# A helical minibinder on the sheet of a PepSY domain-containing protein

The surface this binder covers is a row of beta strands and their flanking loops, where nonpolar side chains lie among charged ones. It belongs to a PepSY domain-containing protein from Methylophilaceae, and the sequence shown may be just one domain of it. The binder has 75 residues and meets the sheet with its second and third helices.

Target sequence: MKSLKLAIFTFFIIFSIHAHARSAVPLINHDSISIVASEGKTLEASQVKQAIEIAARSRDWTVSNLDNGKLVARIVVRNKHTVMVEIGYDASHYSINYLDSVNMKYEVKNGQALIHPSYNKWVDFLKDSINSELSRL

Starting binder sequence: SEEERRRNYLRARRLLGQLREIVRTGDSLSPFVTLYRQLIAAANLSGNKEFQRESREVRAALAAMLDADDARRAA

In silico complex, binder last:
């Protein structure tokens, strides 16, 4: 009985620590992601754009075009979290950079942008979807 | 510094006014996004939390512009 009570107590302490440790983390921007093309292949910027649009929309992001050729992708999660990113691209690289968010605990402390960990995860899912779509070209 | 925060506060006030004017006149998405990014940066550096509330209208306008552009391209 004593060892079981200690194990249960330890479990709750670890769980509580993990809950409190889910505070803001450094926001990760992706300033330049290399597009890996098969040897001998050359992608057009229009193919890259289309792959980004397809990948983003398949993950429930809306995608808008800017006059400068960049894209804005926006997602609403669980009807309360909003994330907007700006996506730049060319034939050999693309970028995903923070634009704005709602209910993501964004703040700047000592010159460092901090945000809810889910932002970095959702952007990683978007990045992986884009890379997967690009690999089919 | 206090001087840097004040400079960014004044910059954010000016940018917010410019964005409100674009909302009123119905100008295009790209200039709006450019100024909006500058507003968010200046507001954060000012340390003034009132900008989150005061920018609500401009943020809603941006979301509407983005949704309209996406819908147009889906057609």
């Amino acid at each position: 009985m004593k060892s079981l009570k200690l194990a249960i107590f330890t479990f709750f302490i670890i769980f509580s620590i993990h809950a409190h440790a889910r505070s803001a983390v450094p926001l990760i921007n992706h300033d330049s992601i290399s597009i890996v093309a098969s040897e001998g292949k050359t992608l057009e910027a229009s193919q890259v754009k289309q792959a980004i649009e397809i990948a983003a929309r398949s993950r429930d992001w809306t995608v808008s075009n800017l006059d400068n050729g960049k894209l804005v992708a926006r997602i609403v999660v669980r009807n309360k979290h909003t994330v907007m990113v700006e996506i730049g691209y060319d034939a050999s690289h693309y970028s995903i950079n923070y634009l704005d968010s709602v209910n993501m605990k964004y703040e700047v402390k000592n010159g460092q942008a901090l945000i809810h960990p889910s932002y970095n995860k959702w952007v990683d899912f978007l990045k992986d979807s884009i890379n997967s779509e690009l690999s089919r070209l | 510094s206090e001087e840097e925060r004040r400079r960014n506060y004044l910059r954010a006030r000016r940018l917010l006014g410019q964005l409100r004017e674009i909302v009123r006149t119905g100008d295009s998405l790209s200039p709006f996004v450019t100024l909006y990014r500058q507003l968010i940066a200046a507001a954060n550096l000012s340390g003034n939390k009132e900008f989150q509330r005061e920018s609500r209208e401009v943020r809603a306008a941006l979301a509407a512009m983005l949704d309209a552009d996406d819908a147009r391209r889906a057609a």

All structures and binding outcomes here are computed predictions, with no experiment behind them. Every substitution is in the binder, and each variant is built on and compared with the working design, the best one so far.

## The target's D67 loop and the strands around R74

True or false: with S28K/S30H, the binder is predicted to bind less well than the starting design.

Result: True, and by a wide margin. Binder S28 sits in a loop with no lasting target contact, while S30, on helix 2, rests against target D67 and hydrogen bonds to its backbone. The variant has no reliable docked position. Histidine may be too bulky here, though the lysine could also contribute.

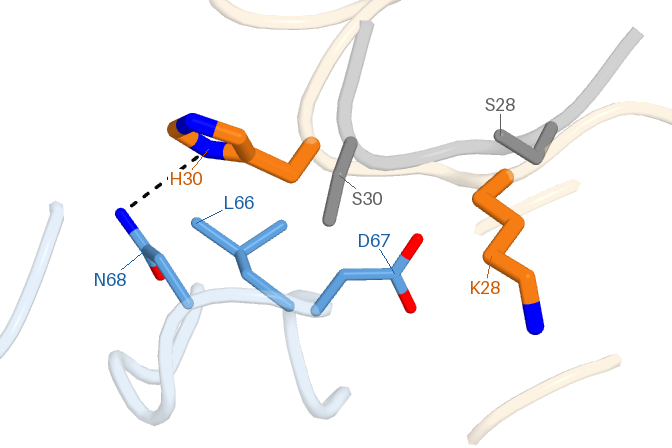
S30H and S28K near target L66, D67 and N68, with old side chains in gray, new ones in orange and target residues in blue. These views use one predicted model apiece and draw its polar contacts as dashes; the text goes by what most predictions agree on, which may be fewer bonds.

Is the L66A/R73Q variant expected to bind better or worse than the working design?

Result: Worse; predicted binding drops sharply. On helix 3, binder L66 lies against target V72 and R74, and binder R73 touches target N65, close to the like-charged K49. After the change, no convincing complex emerges. Losing the leucine's nonpolar bulk is a plausible cause, but the two substitutions cannot be separated.

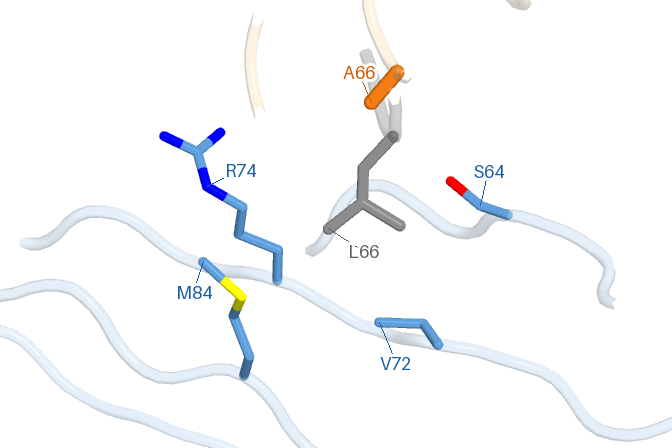
L66A, overlaid on the earlier design's pose, with target S64, V72, R74 and M84.

Is complex formation favoured or disfavoured by A63R?

Result: Favoured, according to the prediction. Both alanine and arginine at this helix 3 position only graze target R74, so the local contacts do not explain the gain. Elsewhere, binder Y36 loses its hydrogen bond to target D100 and settles against L99, while binder R37 adds contact with target E86 and N97. Binder L66 and D69 both let go of target S64. A63R joins the working design.

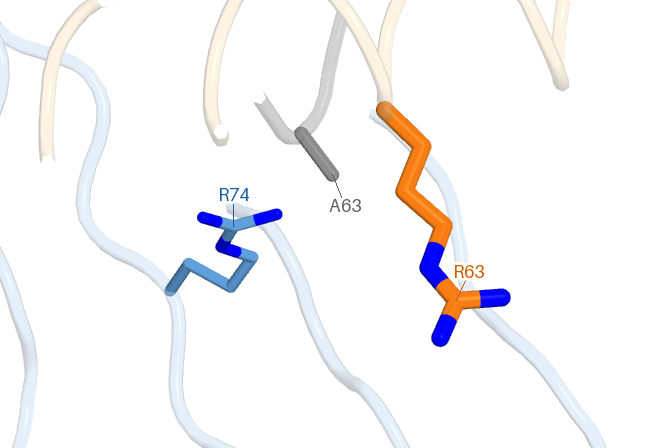
A63R beside target R74.

## Helix 2 across the sheet

Is the I40L variant a weaker or stronger partner for the target?

Result: Stronger, the modelling suggests. Both side chains lie against target Y98 and L99. Leucine branches farther from the backbone and generally suits helices better, so it may fit this nonpolar spot more comfortably. Binder D70 also gains a hydrogen bond to target T62, while binder Y36 leaves target D100. I40L is kept.

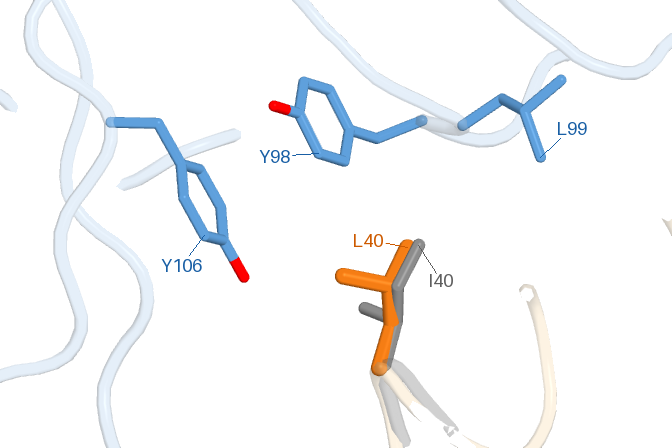
I40L with target Y98, L99 and Y106.

How would binding shift if the binder took on V33F?

Result: It is predicted to weaken greatly. Binder V33 nestles among target L66, V72 and L99, and with phenylalanine the binder finds no dependable placement. Both residues are hydrophobic, so the likely problem is a ring too large for the space.

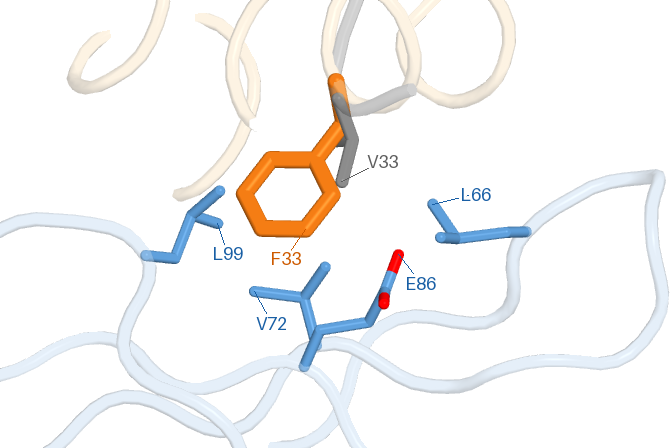
V33F, overlaid on the earlier design's pose, with target L66, V72, E86 and L99.

What would you expect R37N/Q52R to do to the strength of binding, if anything?

Result: The prediction is that it strengthens it. Binder R37 forms a salt bridge with target E86 and touches N97 and L99, whereas the shorter asparagine only hydrogen bonds to E86. On helix 3, binder Q52 rests on target Y106. Arginine keeps that contact and adds a salt bridge to target D100 and a hydrogen bond to the S101 backbone, while binder R63 gives up a bridge it had formed with D100. The new bonds at position 52 may drive the gain, but neither substitution is tested alone here. Both are carried forward.

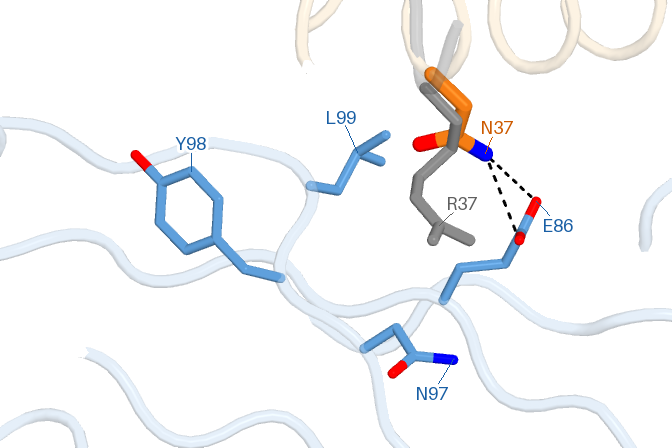
R37N with target E86, N97, Y98 and L99.

## Helix 3 and the rim of the site

True or false: L62M/L66I leaves the binder with poorer predicted binding than the working design.

Result: True, far poorer. Binder L62 touches target L99, and binder L66 fits against target V72, R74 and M84. Although both replacements are hydrophobic, the variant has no well-defined bound position. Shape probably matters at one or both sites.

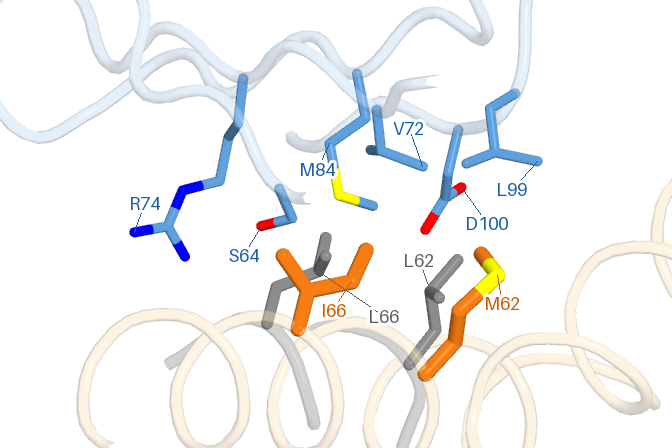
L66I and L62M with target V72, R74, M84 and L99.

Should R59I make the binder better or worse at binding than the working design?

Result: Much worse, as modelled. Binder R59, on helix 3, lies against target D100, and isoleucine leaves the docking uncertain. A nonpolar, branched side chain is probably a poor neighbour for that carboxylate.

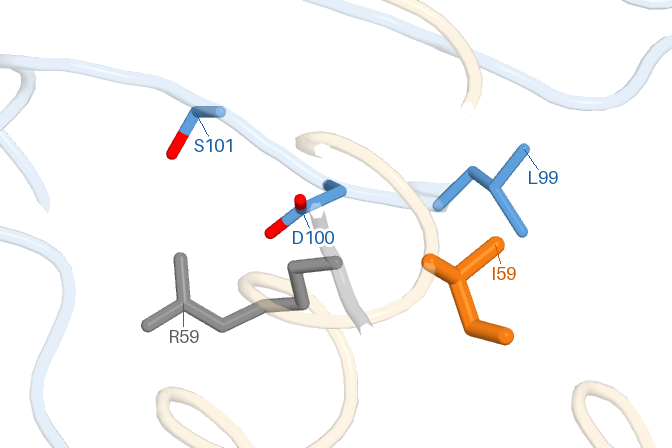
R59I, overlaid on the earlier design's pose, with target L99, D100 and S101.

Does S30N favour or disfavour formation of the complex?

Result: It is predicted to disfavour it strongly. Asparagine keeps the serine's contact and backbone hydrogen bond with target D67, and adds contact with target L66 and a bond to the N68 backbone. These additions do not account for the decline. Since histidine also appears in a much poorer variant, the position may need a small residue.

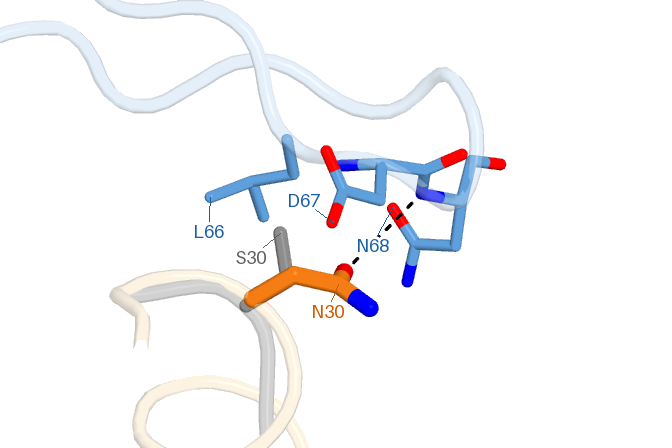
S30N with target L66, D67 and N68.

Does N44G/R52E make a weaker or stronger partner for the target?

Result: A far weaker one, by prediction. Binder N44, on helix 2, rests on target V108, while glycine only brushes V108 and G111. Glutamate at binder position 52 loses all the arginine's contacts with target D100, S101 and Y106. Repulsion from D100 and a glycine-loosened helix could each contribute.

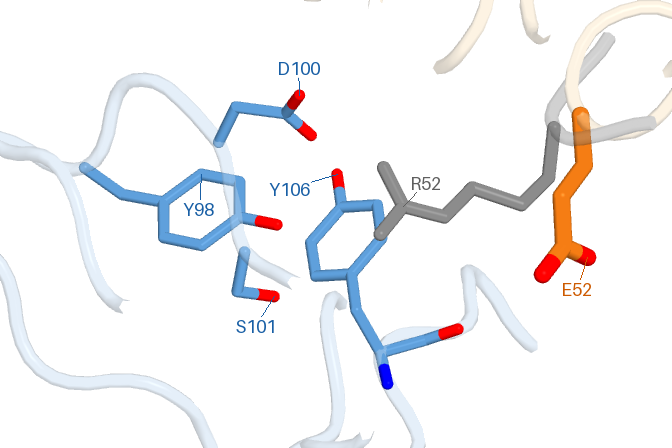
R52E with target Y98, D100, S101 and Y106.

If the binder took on R52Y, which way would binding move?

Result: It would be expected to weaken a great deal. Tyrosine still touches target Y106 but loses the bonds to D100 and S101. Binder L40 also leaves target Y106, and binder N44 leaves V108. Binder R63 regains its salt bridge to target D100, without rescuing the variant. This single substitution suggests that position 52 needs arginine's charge and hydrogen bonding as well as contact with the target's ring.

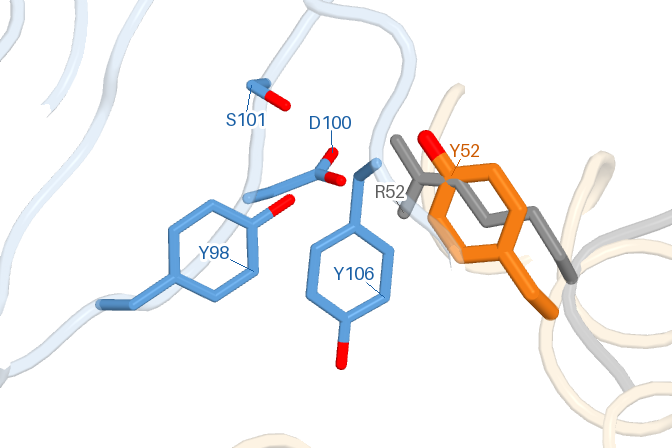
R52Y with target Y98, D100, S101 and Y106.

## The target's L99 patch and the far end of helix 3

What effect, if any, would you expect from Y36H/R73D?

Result: A large loss of predicted binding. Binder Y36, on helix 2, covers target L99, and binder R73 now sits near the like-charged target R57. Aspartate might seem to suit that neighbour, yet the variant fails to settle on the target. The smaller, more polar histidine may cover L99 poorly, though either substitution could be responsible.

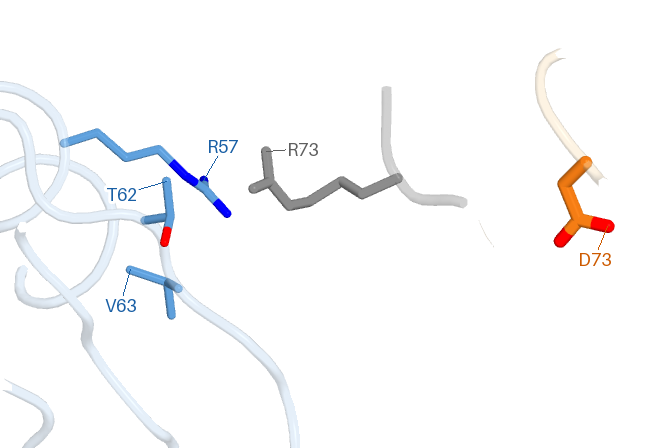
R73D, overlaid on the earlier design's pose, with target R57, T62 and V63.

True or false: with L62K/D69E, predicted binding falls short of the working design's.

Result: True, far short. Binder L62 contacts target L99 and binder D69 hydrogen bonds to target S64, whereas the variant yields no trustworthy arrangement. Lysine would bring a charge onto a nonpolar patch, and the longer glutamate might misplace the hydrogen bond.

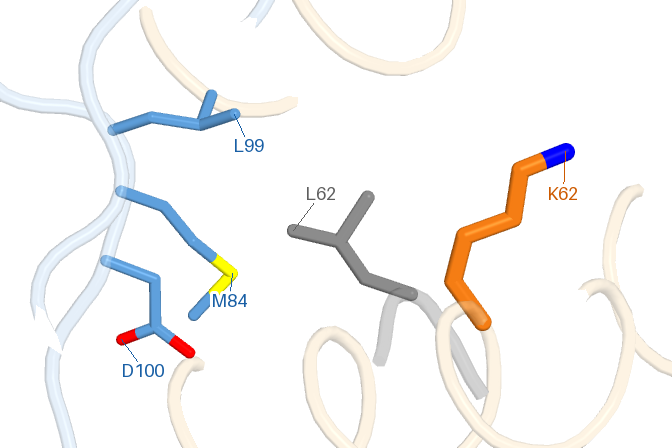
L62K, overlaid on the earlier design's pose, with target M84, L99 and D100.

Would R59Q/L66E bind better or worse than the working design?

Result: Worse; computed binding falls steeply, and the binder's placement is unresolved. Glutamine removes a positive charge beside target D100. Glutamate at binder position 66 could in principle pair with target R74, but it would also put a charge against nonpolar V72 and M84. Both positions appear in other much poorer variants, so neither can be singled out.

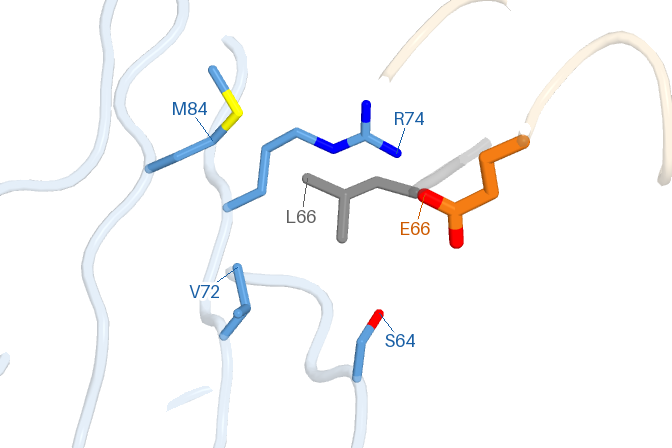
L66E, overlaid on the earlier design's pose, with target S64, V72, R74 and M84.

## Helix 2 between target V108 and E86

Is the complex favoured or disfavoured by N44D?

Result: Heavily disfavoured in the prediction. Binder N44 leans on target V108, and with aspartate no clear binding mode remains. The two side chains are nearly the same size, which suggests that a negative charge is unwelcome beside this valine.

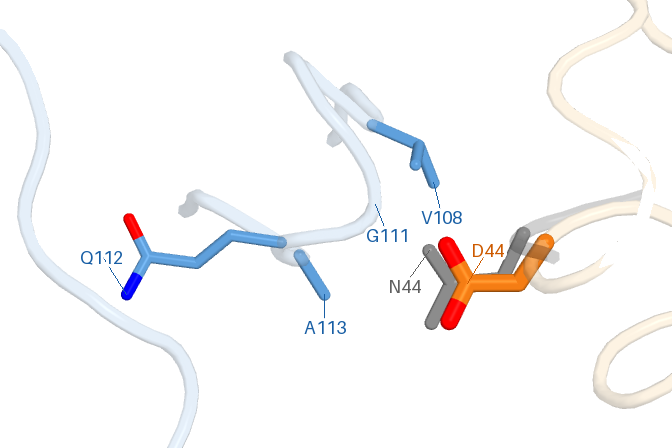
N44D with target V108, G111, Q112 and A113.

Is L40Y/N44E a weaker or stronger partner than the working design?

Result: Much weaker, the modelling indicates. Binder L40 touches target Y98 and Y106, but tyrosine holds no persistent contact. Glutamate at position 44 still reaches target V108, although it again brings negative charge there. Binder Y36 and R59 form new bonds to target D100, which apparently do not compensate. Either substitution may contribute to the loss.

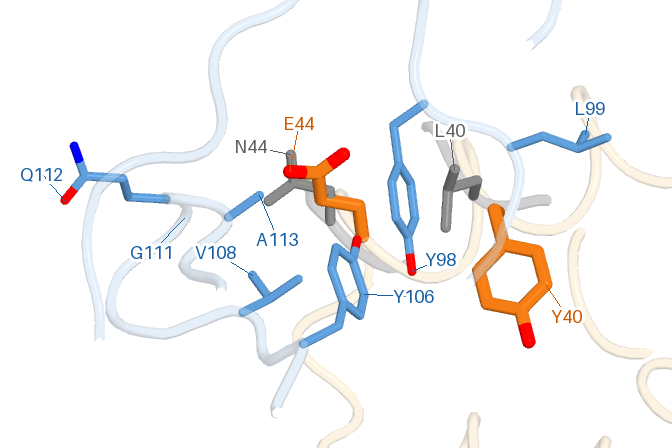
L40Y and N44E with target Y98, L99, Y106 and V108.

How would N37M shift binding to the target?

Result: It is predicted to strengthen it. Methionine gives up the asparagine's hydrogen bond to target E86 and instead lies across E86, Y98 and L99. Its flexible, nonpolar chain probably covers this patch better. Binder R63 recovers its salt bridge to target D100, and binder L66 a backbone hydrogen bond to target R74. Binder S30 loses its bond to target D67, and binder L40 its contact with target Y106. N37M is kept.

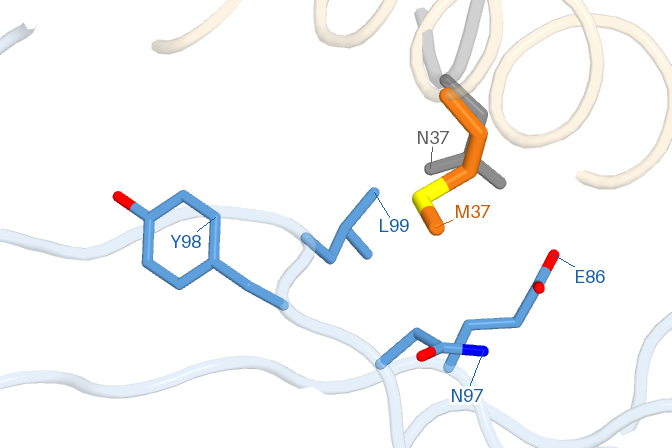
N37M with target E86, N97, Y98 and L99.

## What this target wants from a binder

The best design carries R37M/I40L/Q52R/A63R relative to the start. It is predicted to bind far better than the starting design, with a confidently modelled interface.

Final binder sequence: SEEERRRNYLRARRLLGQLREIVRTGDSLSPFVTLYMQLLAAANLSGNKEFRRESREVRAALRAMLDADDARRAA

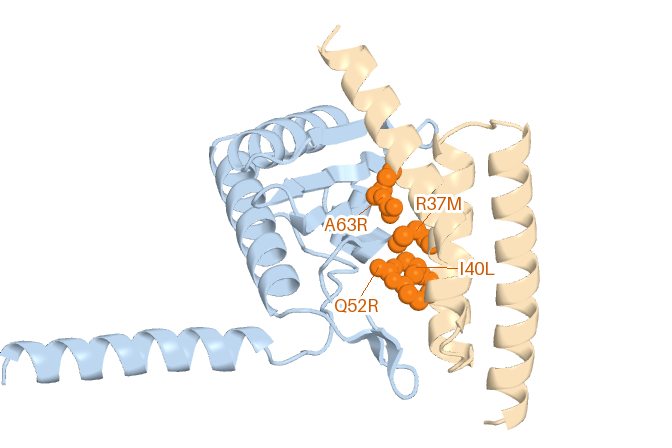
The final complex, with the target in pale blue, the binder in pale orange and the side chains that differ from the start as orange spheres.

The predictions favor a closely fitted nonpolar centre. Binder V33, Y36, M37, L40 and L62 gather around target L99, while binder L66 covers target V72, R74 and M84. Position 33 appears to need a compact side chain. Leucine does better than isoleucine at 40, and methionine better than asparagine at 37. The evidence for keeping Y36, L62 and L66 is less direct, since they change only in paired substitutions.

Around that centre, the predictions favor arginines at binder positions 52, 59 and 63, all beside target D100. In the final model, binder D67 and D70 pair with target R74, though neither is tested by substitution. At the rim, a small serine suits binder position 30 and a neutral asparagine suits 44.

The changes to avoid, on these predictions, are extra bulk at 30 or 33, negative charge at 44, and loss of arginine at 52 or 59. Variants that put a charge at 62 or 66 also fare badly, and added contacts alone do not guarantee better predicted binding.